# Fitting a nanobody to a DUF6150 family protein

How do you grip a surface where oily rings lie among charged side chains? The rings invite burial, while charges and backbone groups need new partners for the water they give up. That was the problem posed by this site on a DUF6150 family protein from Flavobacteriaceae.

The target: MIQKLLLPTLLFFLIQSLCAQNVFNSTAEHNADFKVFVVDREYKADLLVFKVDRAYKAKDNVGLWYFTDAEYKADISLFFVDRDYKSDLKIFYVDREYKAGWRNENKKSELNIPTRE

The starting nanobody: QVQLQESGGGLVQPGGSLRLSCSASGSVKGILYAGWYRQALGKQRELVANILSEDTPAYIDSVKGRFTISRDNAKNMVYLQMNSLKPEDTAVYFCNAQIETADPSEGENSYWGQGTQVTVSS

Modelled complex:
Amino acid sequence: MIQKLLLPTLLFFLIQSLCAQNVFNSTAEHNADFKVFVVDREYKADLLVFKVDRAYKAKDNVGLWYFTDAEYKADISLFFVDRDYKSDLKIFYVDREYKAGWRNENKKSELNIPTRE
Amino acid sequence: QVQLQESGGGLVQPGGSLRLSCSASGSVKGILYAGWYRQALGKQRELVANILSEDTPAYIDSVKGRFTISRDNAKNMVYLQMNSLKPEDTAVYFCNAQIETADPSEGENSYWGQGTQVTVSS
Repeated sequence: MIQKLLLPTLLFFLIQSLCAQNVFNSTAEHNADFKVFVVDREYKADLLVFKVDRAYKAKDNVGLWYFTDAEYKADISLFFVDRDYKSDLKIFYVDREYKAGWRNENKKSELNIPTRE
Repeated sequence: QVQLQESGGGLVQPGGSLRLSCSASGSVKGILYAGWYRQALGKQRELVANILSEDTPAYIDSVKGRFTISRDNAKNMVYLQMNSLKPEDTAVYFCNAQIETADPSEGENSYWGQGTQVTVSS
């Protein structure tokens, strides 16, 4: 029993630890992977985002984003929109790494945000 | 009540420079996103540049290397330094910002200024 439960759990953690989210702030709406709107309150957000200062810190699909200076360096291209109804994803910036995370699990599954291999 | 006001537009010769300012006034706790947009006569409004944080700017290709967006959070100001101006840059320039306010009952937190004219002509 314990081995069967641990093996799927361990594989799940290993997959998450290999995932990184390098993102690019795109100015080309129709080429972006997702359209993003920045909300003013945590409860309005789908994802709480902490901006990390190094690519290796952008681990997992949990809102730890490293912004690249070129699109080819990014795993995800984002277009920031001026209205929430235009967006695919609503985010709120947090000031500490431990506060980052998905608030909307349905949106997490729906977007299927790519991860680095 | 939050209001955005642009300033710094005007008439300038090709190759000249202008610095646009956008002032956020009212119950502003912080600027969450800011962008400069422009609308030329007979065209749709287009993004020119945006800034998510002081080190996260983005620009459309036609202005890269000539325009610089920046922000001053303490003064609730957003700037667009425009160098090496071309006739194609002639437009009304608008500031957009997504603002954190103190009042949780407020609606959508996205605001627009009224625009400032930039004309590049010999």

All structures and shifts in binding were computed, and none was confirmed by measurement. Numbering runs sequentially along each chain, without an antibody scheme, and residues belong to the binder unless I assign them to the target.

At the outset, the binder's CDR2 loop lay against target Asn25, Lys51 and Phe67, CDR1 reached target Asp40 and Phe80, and CDR3 met target Phe37 and the charged stretches around target Arg41 and Arg83. Each step altered the parent, meaning the best design so far.

## The CDR3 and CDR2 contacts

Step 1 changed Asn96 to Gly, and predicted affinity sank below the parent's. This CDR3 asparagine had only grazed target Asp82. Glycine made no lasting contact, and Ser110 came away from target Phe37, so the more flexible residue may have loosened the base of the loop.

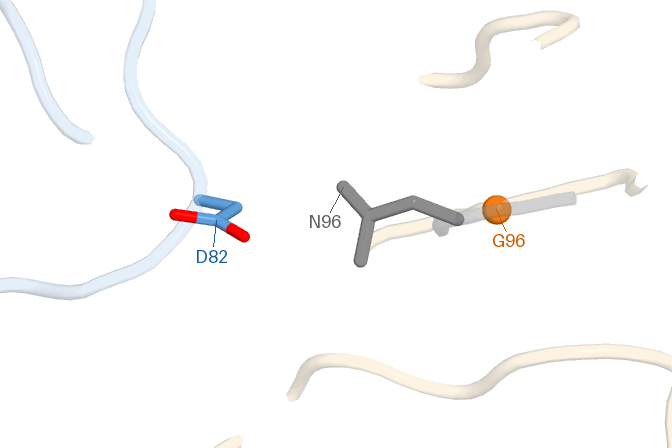
Binder Asn96 to Gly near target Asp82, with the old side chain gray, the new one orange and target residues blue. These views use one predicted model apiece and draw its polar contacts as dashes; the description keeps to bonds found in a majority of the models.

Step 2 paired Thr56 to Asp with Glu108 to Phe, and modelled affinity declined steeply. Thr56 in CDR2 had rested on target Phe67, while Glu108 in CDR3 had formed a salt bridge with target Arg83. The variant could not be placed reliably. A charge beside a ring or the loss of an ion pair could each have been costly.

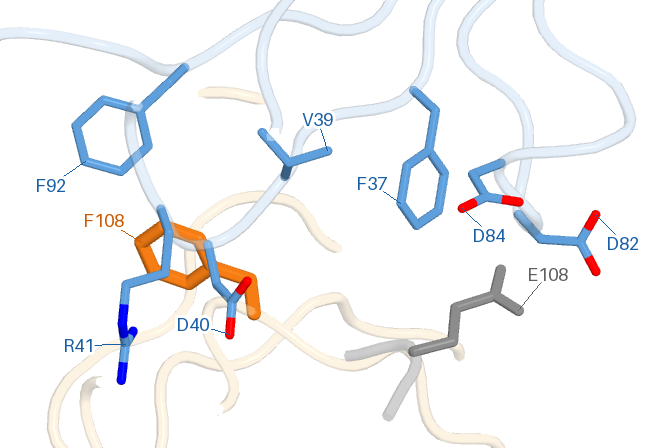
Binder Glu108 to Phe, laid onto the parent's pose, with target residues including Phe37, Asp82 and Asp84.

Step 3 evaluated Ala58 to Gln with Pro104 to Ser, which badly hurt predicted binding. The small CDR2 alanine had fitted against target Asn25, and the CDR3 proline had brushed target Arg41. No dependable pose emerged, so crowding by glutamine and slackening of the loop remained guesses.

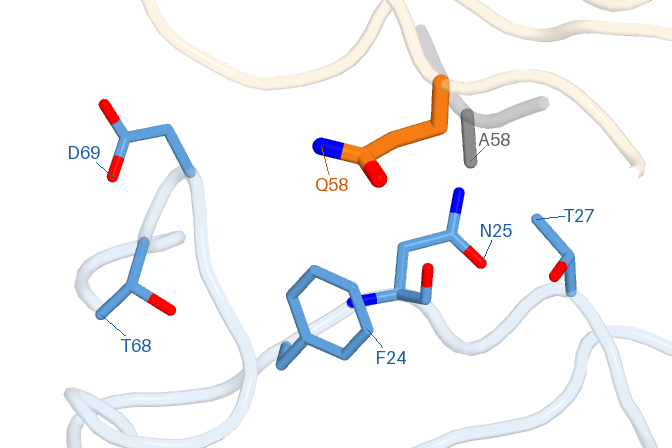
Binder Ala58 to Gln, with target residues including Phe24, Asn25 and Thr27.

## CDR1, CDR2 and the aromatic patch

Step 4 examined Tyr33 to Val, and the computed result was a gain over the parent. In CDR1, tyrosine had leaned on target Phe80, whereas valine settled against target Val38. Gln98 lost a hydrogen bond to the backbone of target Val81, but the compact nonpolar side chain apparently suited this setting. The variant replaced the starting design as parent.

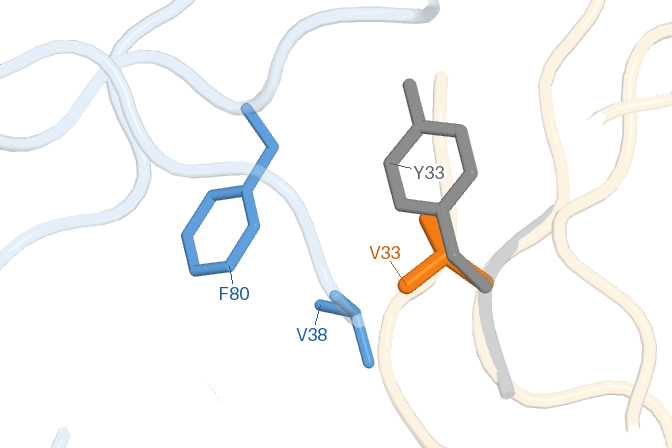
Binder Tyr33 to Val, with target Val38 and Phe80.

Step 5 combined Ser53 to Phe with Pro104 to Arg, and expected affinity rose above the parent's. Serine had hardly reached target Lys51, but the new CDR2 ring lay against target Lys51, Phe67 and Tyr93. Nearby, Asp55 regained a salt bridge to that lysine, and the Thr56 backbone bonded to target Asn25. Arg104, like the proline, only skimmed target Arg41. Burial of the ring seemed the likelier cause, although it was not isolated. Both replacements were kept.

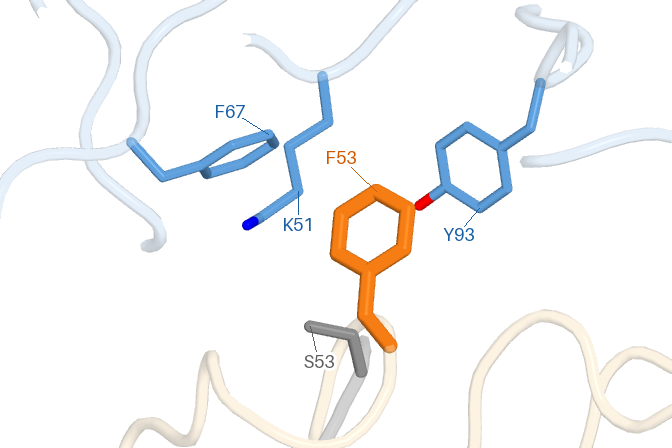
Binder Ser53 to Phe, with target Lys51, Phe67 and Tyr93.

## The margins of CDR3

Step 6 made Asn96 to Trp and Ser105 to Thr, and predicted affinity declined. Tryptophan pressed more fully against target Asp82, while threonine gave up serine's faint touch on target Arg41 and Lys44. Glu108 also left target Phe37, and Asn109 left target Val39, suggesting that added bulk had disturbed the loop.

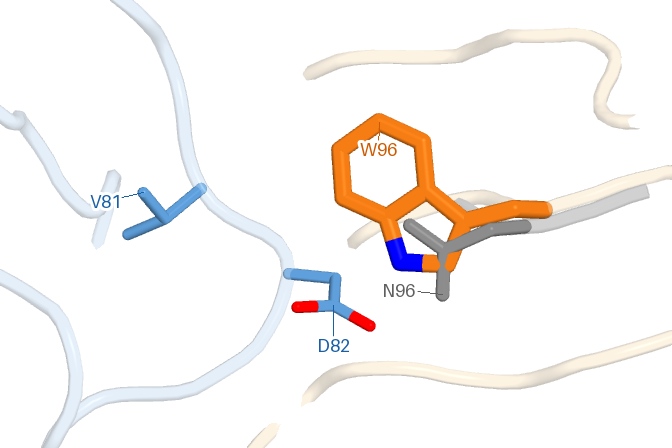
Binder Asn96 to Trp, with target Val81 and Asp82.

Step 7 tested Ile99 to Val, which hurt modelled binding. Both side chains scarcely met target Asp40, so the local contacts explained little. Farther off, Phe53 lost its hold on target Lys51 and Phe67. Perhaps isoleucine helped position the loops indirectly, and it stayed in the parent.

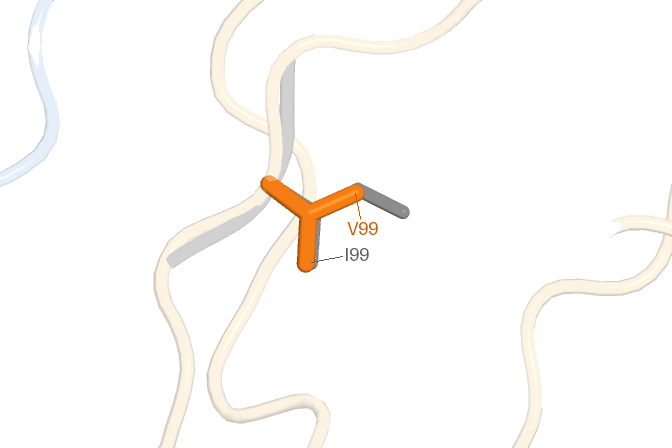
Binder Ile99 to Val, with no target residue close enough to be drawn.

## The hydrogen bonds along CDR2 and CDR3

Step 8 brought together Thr56 to Ile, Tyr59 to Thr and Thr101 to Val, and the result was a predicted gain. Isoleucine kept the backbone bond to target Asn25 and the contact with target Phe67, and added target Lys51, whose long carbon chain can accommodate an oily neighbor. Position 59 held its backbone bond to target Thr27.

In CDR3, where Thr101 had made only glancing contact, the Val101 backbone bonded to target Arg41, and Ser105 engaged target Asp40, Arg41 and Tyr43. No single replacement could claim the credit, and all three entered the parent.

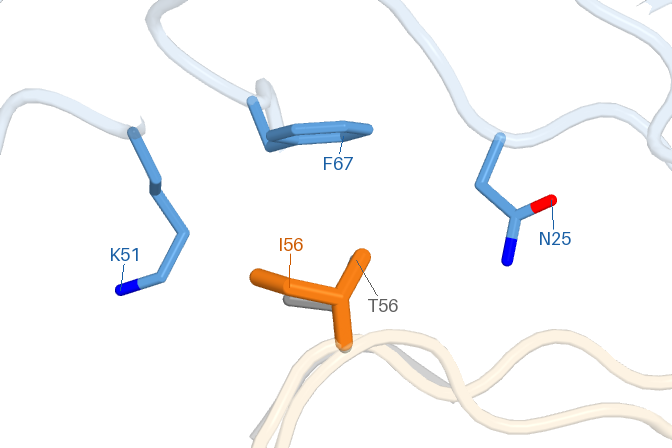
Binder Thr56 to Ile, with target Asn25, Lys51 and Phe67.

Step 9 shortened Asn50 to Ser in CDR2, and computed affinity fell below the parent's. Either residue hydrogen-bonded to target Asn25, although the distant Ser105 lost its backbone bond to target Tyr43. Asparagine's reach may have offered better geometry, but the contacts gave no clear reason.

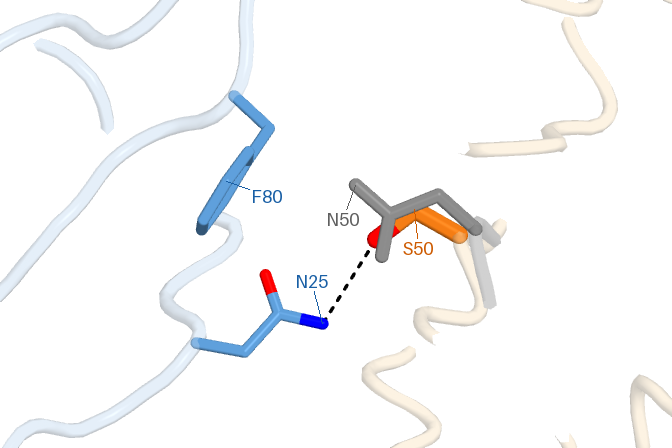
Binder Asn50 to Ser, with target Asn25 and Phe80.

## Around target Asp82

Step 10 introduced Thr59 to Arg and Ser110 to Arg, and predicted affinity dropped sharply. Position 59 again kept its backbone bond. Ser110 had nestled against target Phe37 and bonded to the backbone of target Asp82. Arginine instead lay against that aspartate, with its positive charge close to target Arg83. Val101 and Ser105 lost their contacts with target Arg41, even as Glu100 gained a salt bridge to it.

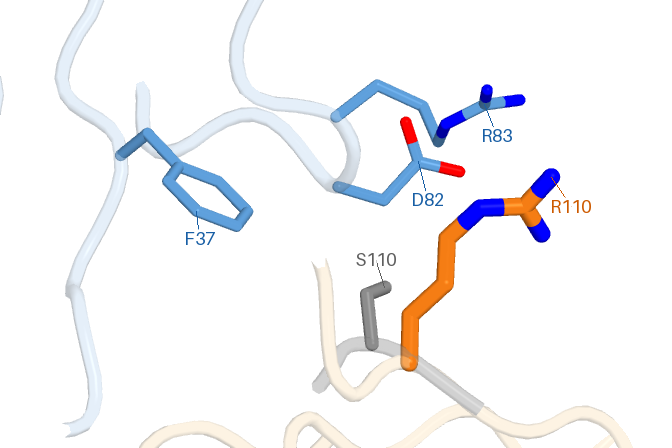
Binder Ser110 to Arg, with target Phe37, Asp82 and Arg83.

Step 11 evaluated Val101 to Ala with Ser110 to Arg, which greatly hurt expected binding. This time arginine formed a salt bridge with target Asp82, yet it still sat near target Arg83 and lacked serine's contact with target Phe37. Alanine lost the backbone bond to target Arg41. Charge repulsion at position 110 would fit both steps, although that replacement was never tried alone.

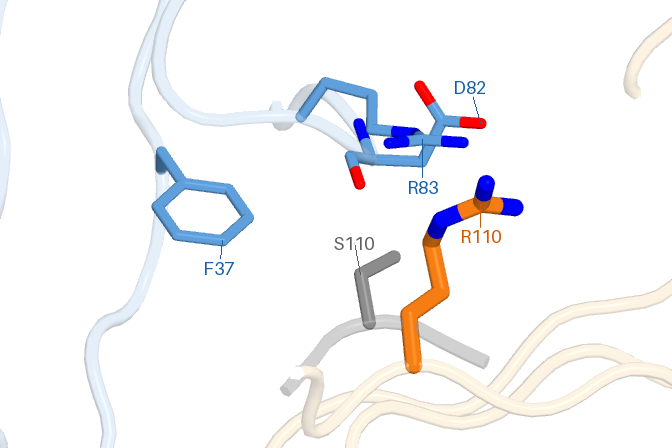
Binder Ser110 to Arg in this variant, beside target Phe37, Asp82 and Arg83.

Step 12 examined Val33 to Thr, Asn50 to Thr and Asn96 to Arg, and the modelled result was a large loss. The threonines preserved the contacts with target Val38 and Asn25, and arginine gained a salt bridge to target Asp82. However, Val101 and Asp103 lost their backbone bonds to target Arg41. The new ion pair may have come at the expense of the loop's wider fit.

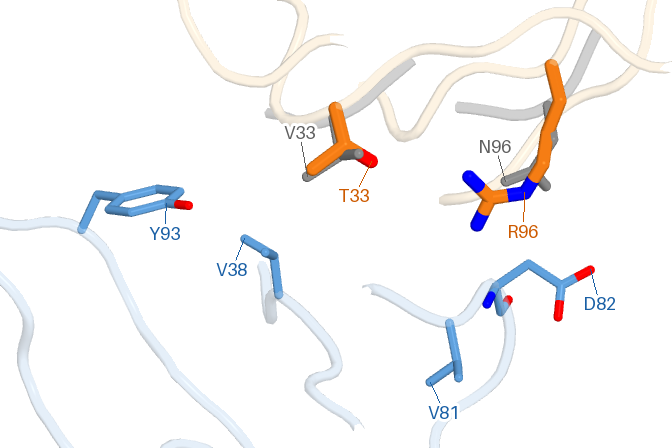
Binder Asn96 to Arg and Val33 to Thr, with target Val38, Val81, Asp82 and Tyr93.

## Around target Phe67 and Phe80

Step 13, still working from the step 8 parent, returned Val33 to Tyr, and predicted affinity stayed about level. Tyrosine traded target Val38 for target Phe80, and Gln98 gained bonds to the backbone of target Val38 and Val81. Valine's earlier advantage thus seemed to depend on the surrounding sequence. The parent retained valine.

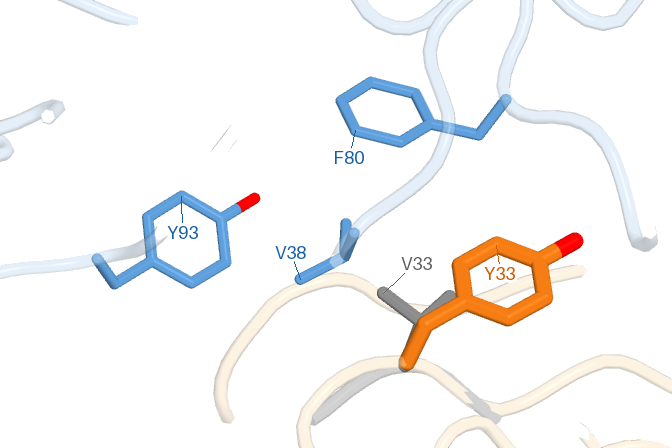
Binder Val33 to Tyr, with target Val38, Phe80 and Tyr93.

Step 14 made Phe53 to Leu, Ala58 to Asn and Ser110 to Trp, and computed affinity declined steeply. The replacements removed the ring beside target Phe67 and Tyr93 and enlarged the small residues facing target Asn25 and Phe37. Crowding was plausible, but the modelled complex was too uncertain to show it.

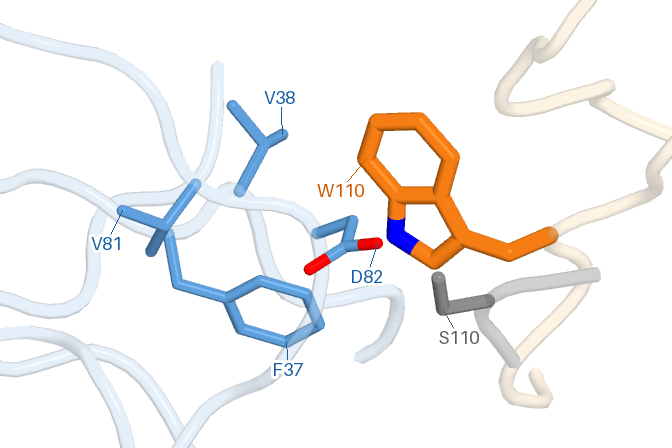
Binder Ser110 to Trp, with target Phe37, Val38, Val81 and Asp82.

Step 15 tested Leu52 to Asp with Phe53 to Thr, which severely hurt predicted binding. Together, the original CDR2 pair had covered target Phe67, Phe80 and Tyr93, and the variant found no trustworthy pose. Stripping water from a carboxylate is expensive, so aspartate probably suited those rings poorly, though threonine may have contributed.

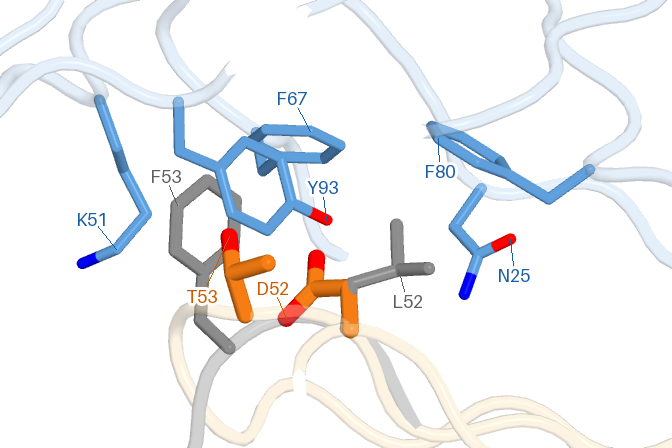
Binder Leu52 to Asp and Phe53 to Thr, laid onto the parent's pose, with target Asn25, Lys51, Phe67, Phe80 and Tyr93.

## The surfaces at target Phe37 and Lys51

Step 16 examined Gln98 to His, Val101 to Gln and Glu108 to Tyr, all in CDR3, and the result was a large predicted loss. Position 98 moved from target Phe37 to target Val38, and position 101 let go of target Arg41. Tyr108 merely brushed target Asp40, giving up glutamate's salt bridge to target Arg83 and its bond to the backbone of target Asp84. The whole binder shifted, perhaps because several anchors went at once.

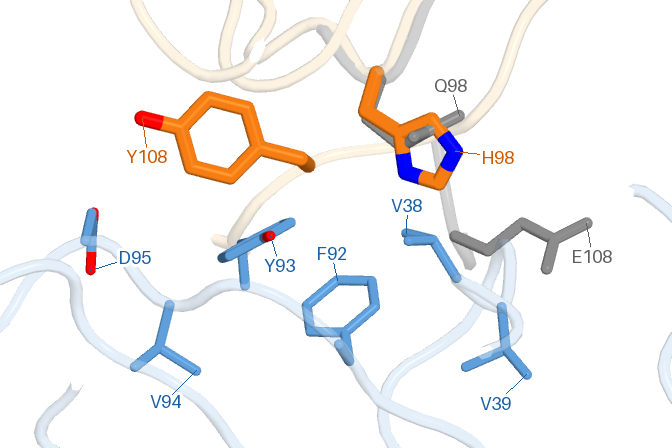
Binder Glu108 to Tyr and Gln98 to His, with the parent laid onto the new pose, near target residues including Val38, Val39 and Tyr93.

Step 17 changed Leu52 to Val, Phe53 to Val and Ile99 to Val, and expected affinity remained roughly level with the parent's. Val52 kept target Asn25 and Phe80, lost target Phe67, and bonded through its backbone to target Tyr93. Val53 retained the ring's partners, while Glu54 took over from Asp55 in pairing with target Lys51. Position 99 stayed peripheral. Smaller nonpolar residues seemed tolerable in this combination, but the parent stood.

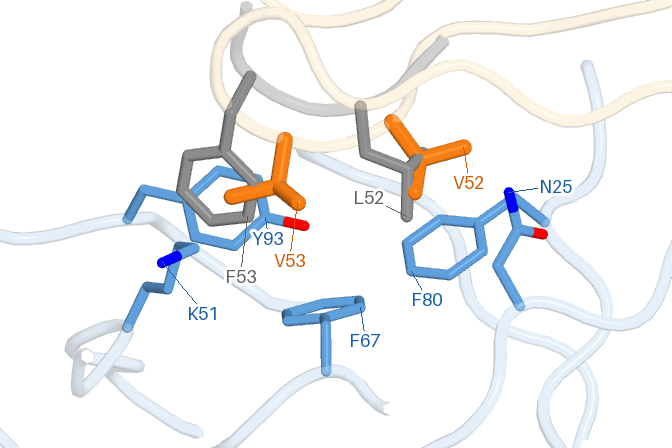
Binder Leu52 to Val and Phe53 to Val, with target Asn25, Lys51, Phe67, Phe80 and Tyr93.

Step 18 changed Gln98 to Tyr, and modelled affinity declined sharply. Tyrosine kept the contact with target Phe37 and added hydrogen bonds to the backbone of target Val81 and Asp82. Yet Val101 and Asp103 lost their bonds to target Arg41, as did Ser105 to target Asp40. The larger side chain apparently gained its local contacts by unseating the middle of CDR3.

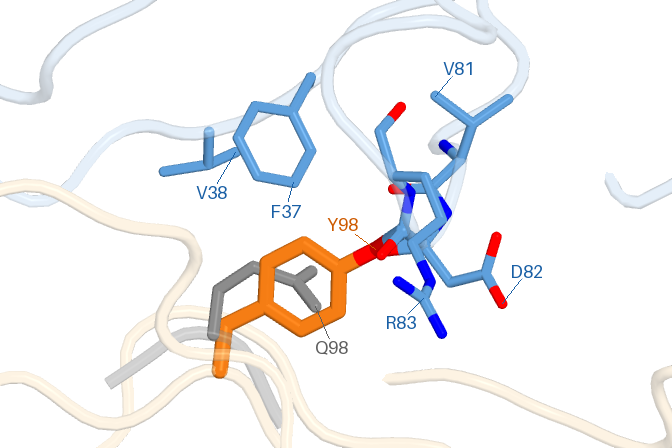
Binder Gln98 to Tyr, with target Phe37, Val38, Val81, Asp82 and Arg83.

## The whole interface

The best design was the one from step 8, predicted to bind far better than the start. It carried Tyr33 to Val, Ser53 to Phe, Thr56 to Ile, Tyr59 to Thr, Thr101 to Val and Pro104 to Arg.

Its sequence: QVQLQESGGGLVQPGGSLRLSCSASGSVKGILVAGWYRQALGKQRELVANILFEDIPATIDSVKGRFTISRDNAKNMVYLQMNSLKPEDTAVYFCNAQIEVADRSEGENSYWGQGTQVTVSS

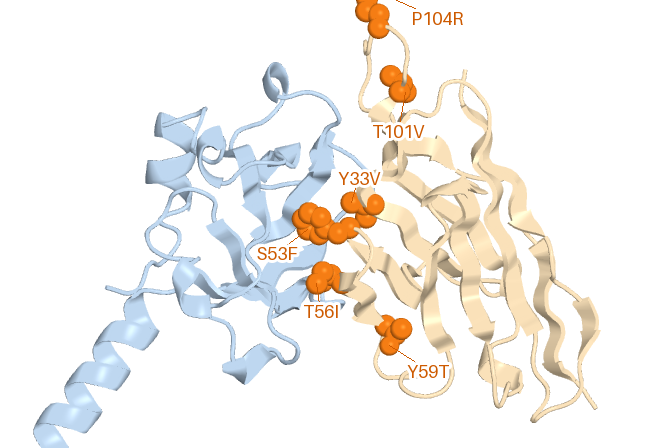
The final complex, with the target pale blue, the binder pale orange and side chains that differ from the start as orange spheres.

So what did this target want? The predictions favored nonpolar side chains at binder positions 52, 53 and 56, covering target Phe67, Phe80, Tyr93 and Lys51, with an acidic neighbor to pair with the lysine. They favored keeping Asn50 and a small Ala58 against target Asn25. Position 59 bonded through its backbone whatever the side chain, and position 33 ultimately accepted valine or tyrosine.

In CDR3, they favored Gln98 and a small Ser110 by target Phe37, an acidic Glu108 facing target Arg83, and Asn96 and Ile99 left intact despite their faint contacts. They also favored a loop that let Val101, Asp103 and Ser105 hydrogen-bond to the stretch around target Asp40 and Arg41.

The combinations they disfavored put acidic residues against the aromatic patch, arginine beside target Arg83, or bulk at binder positions 58, 96 and 110. Above all, they weighed against a new contact near target Asp82 when it cost the rest of CDR3 its hydrogen bonds.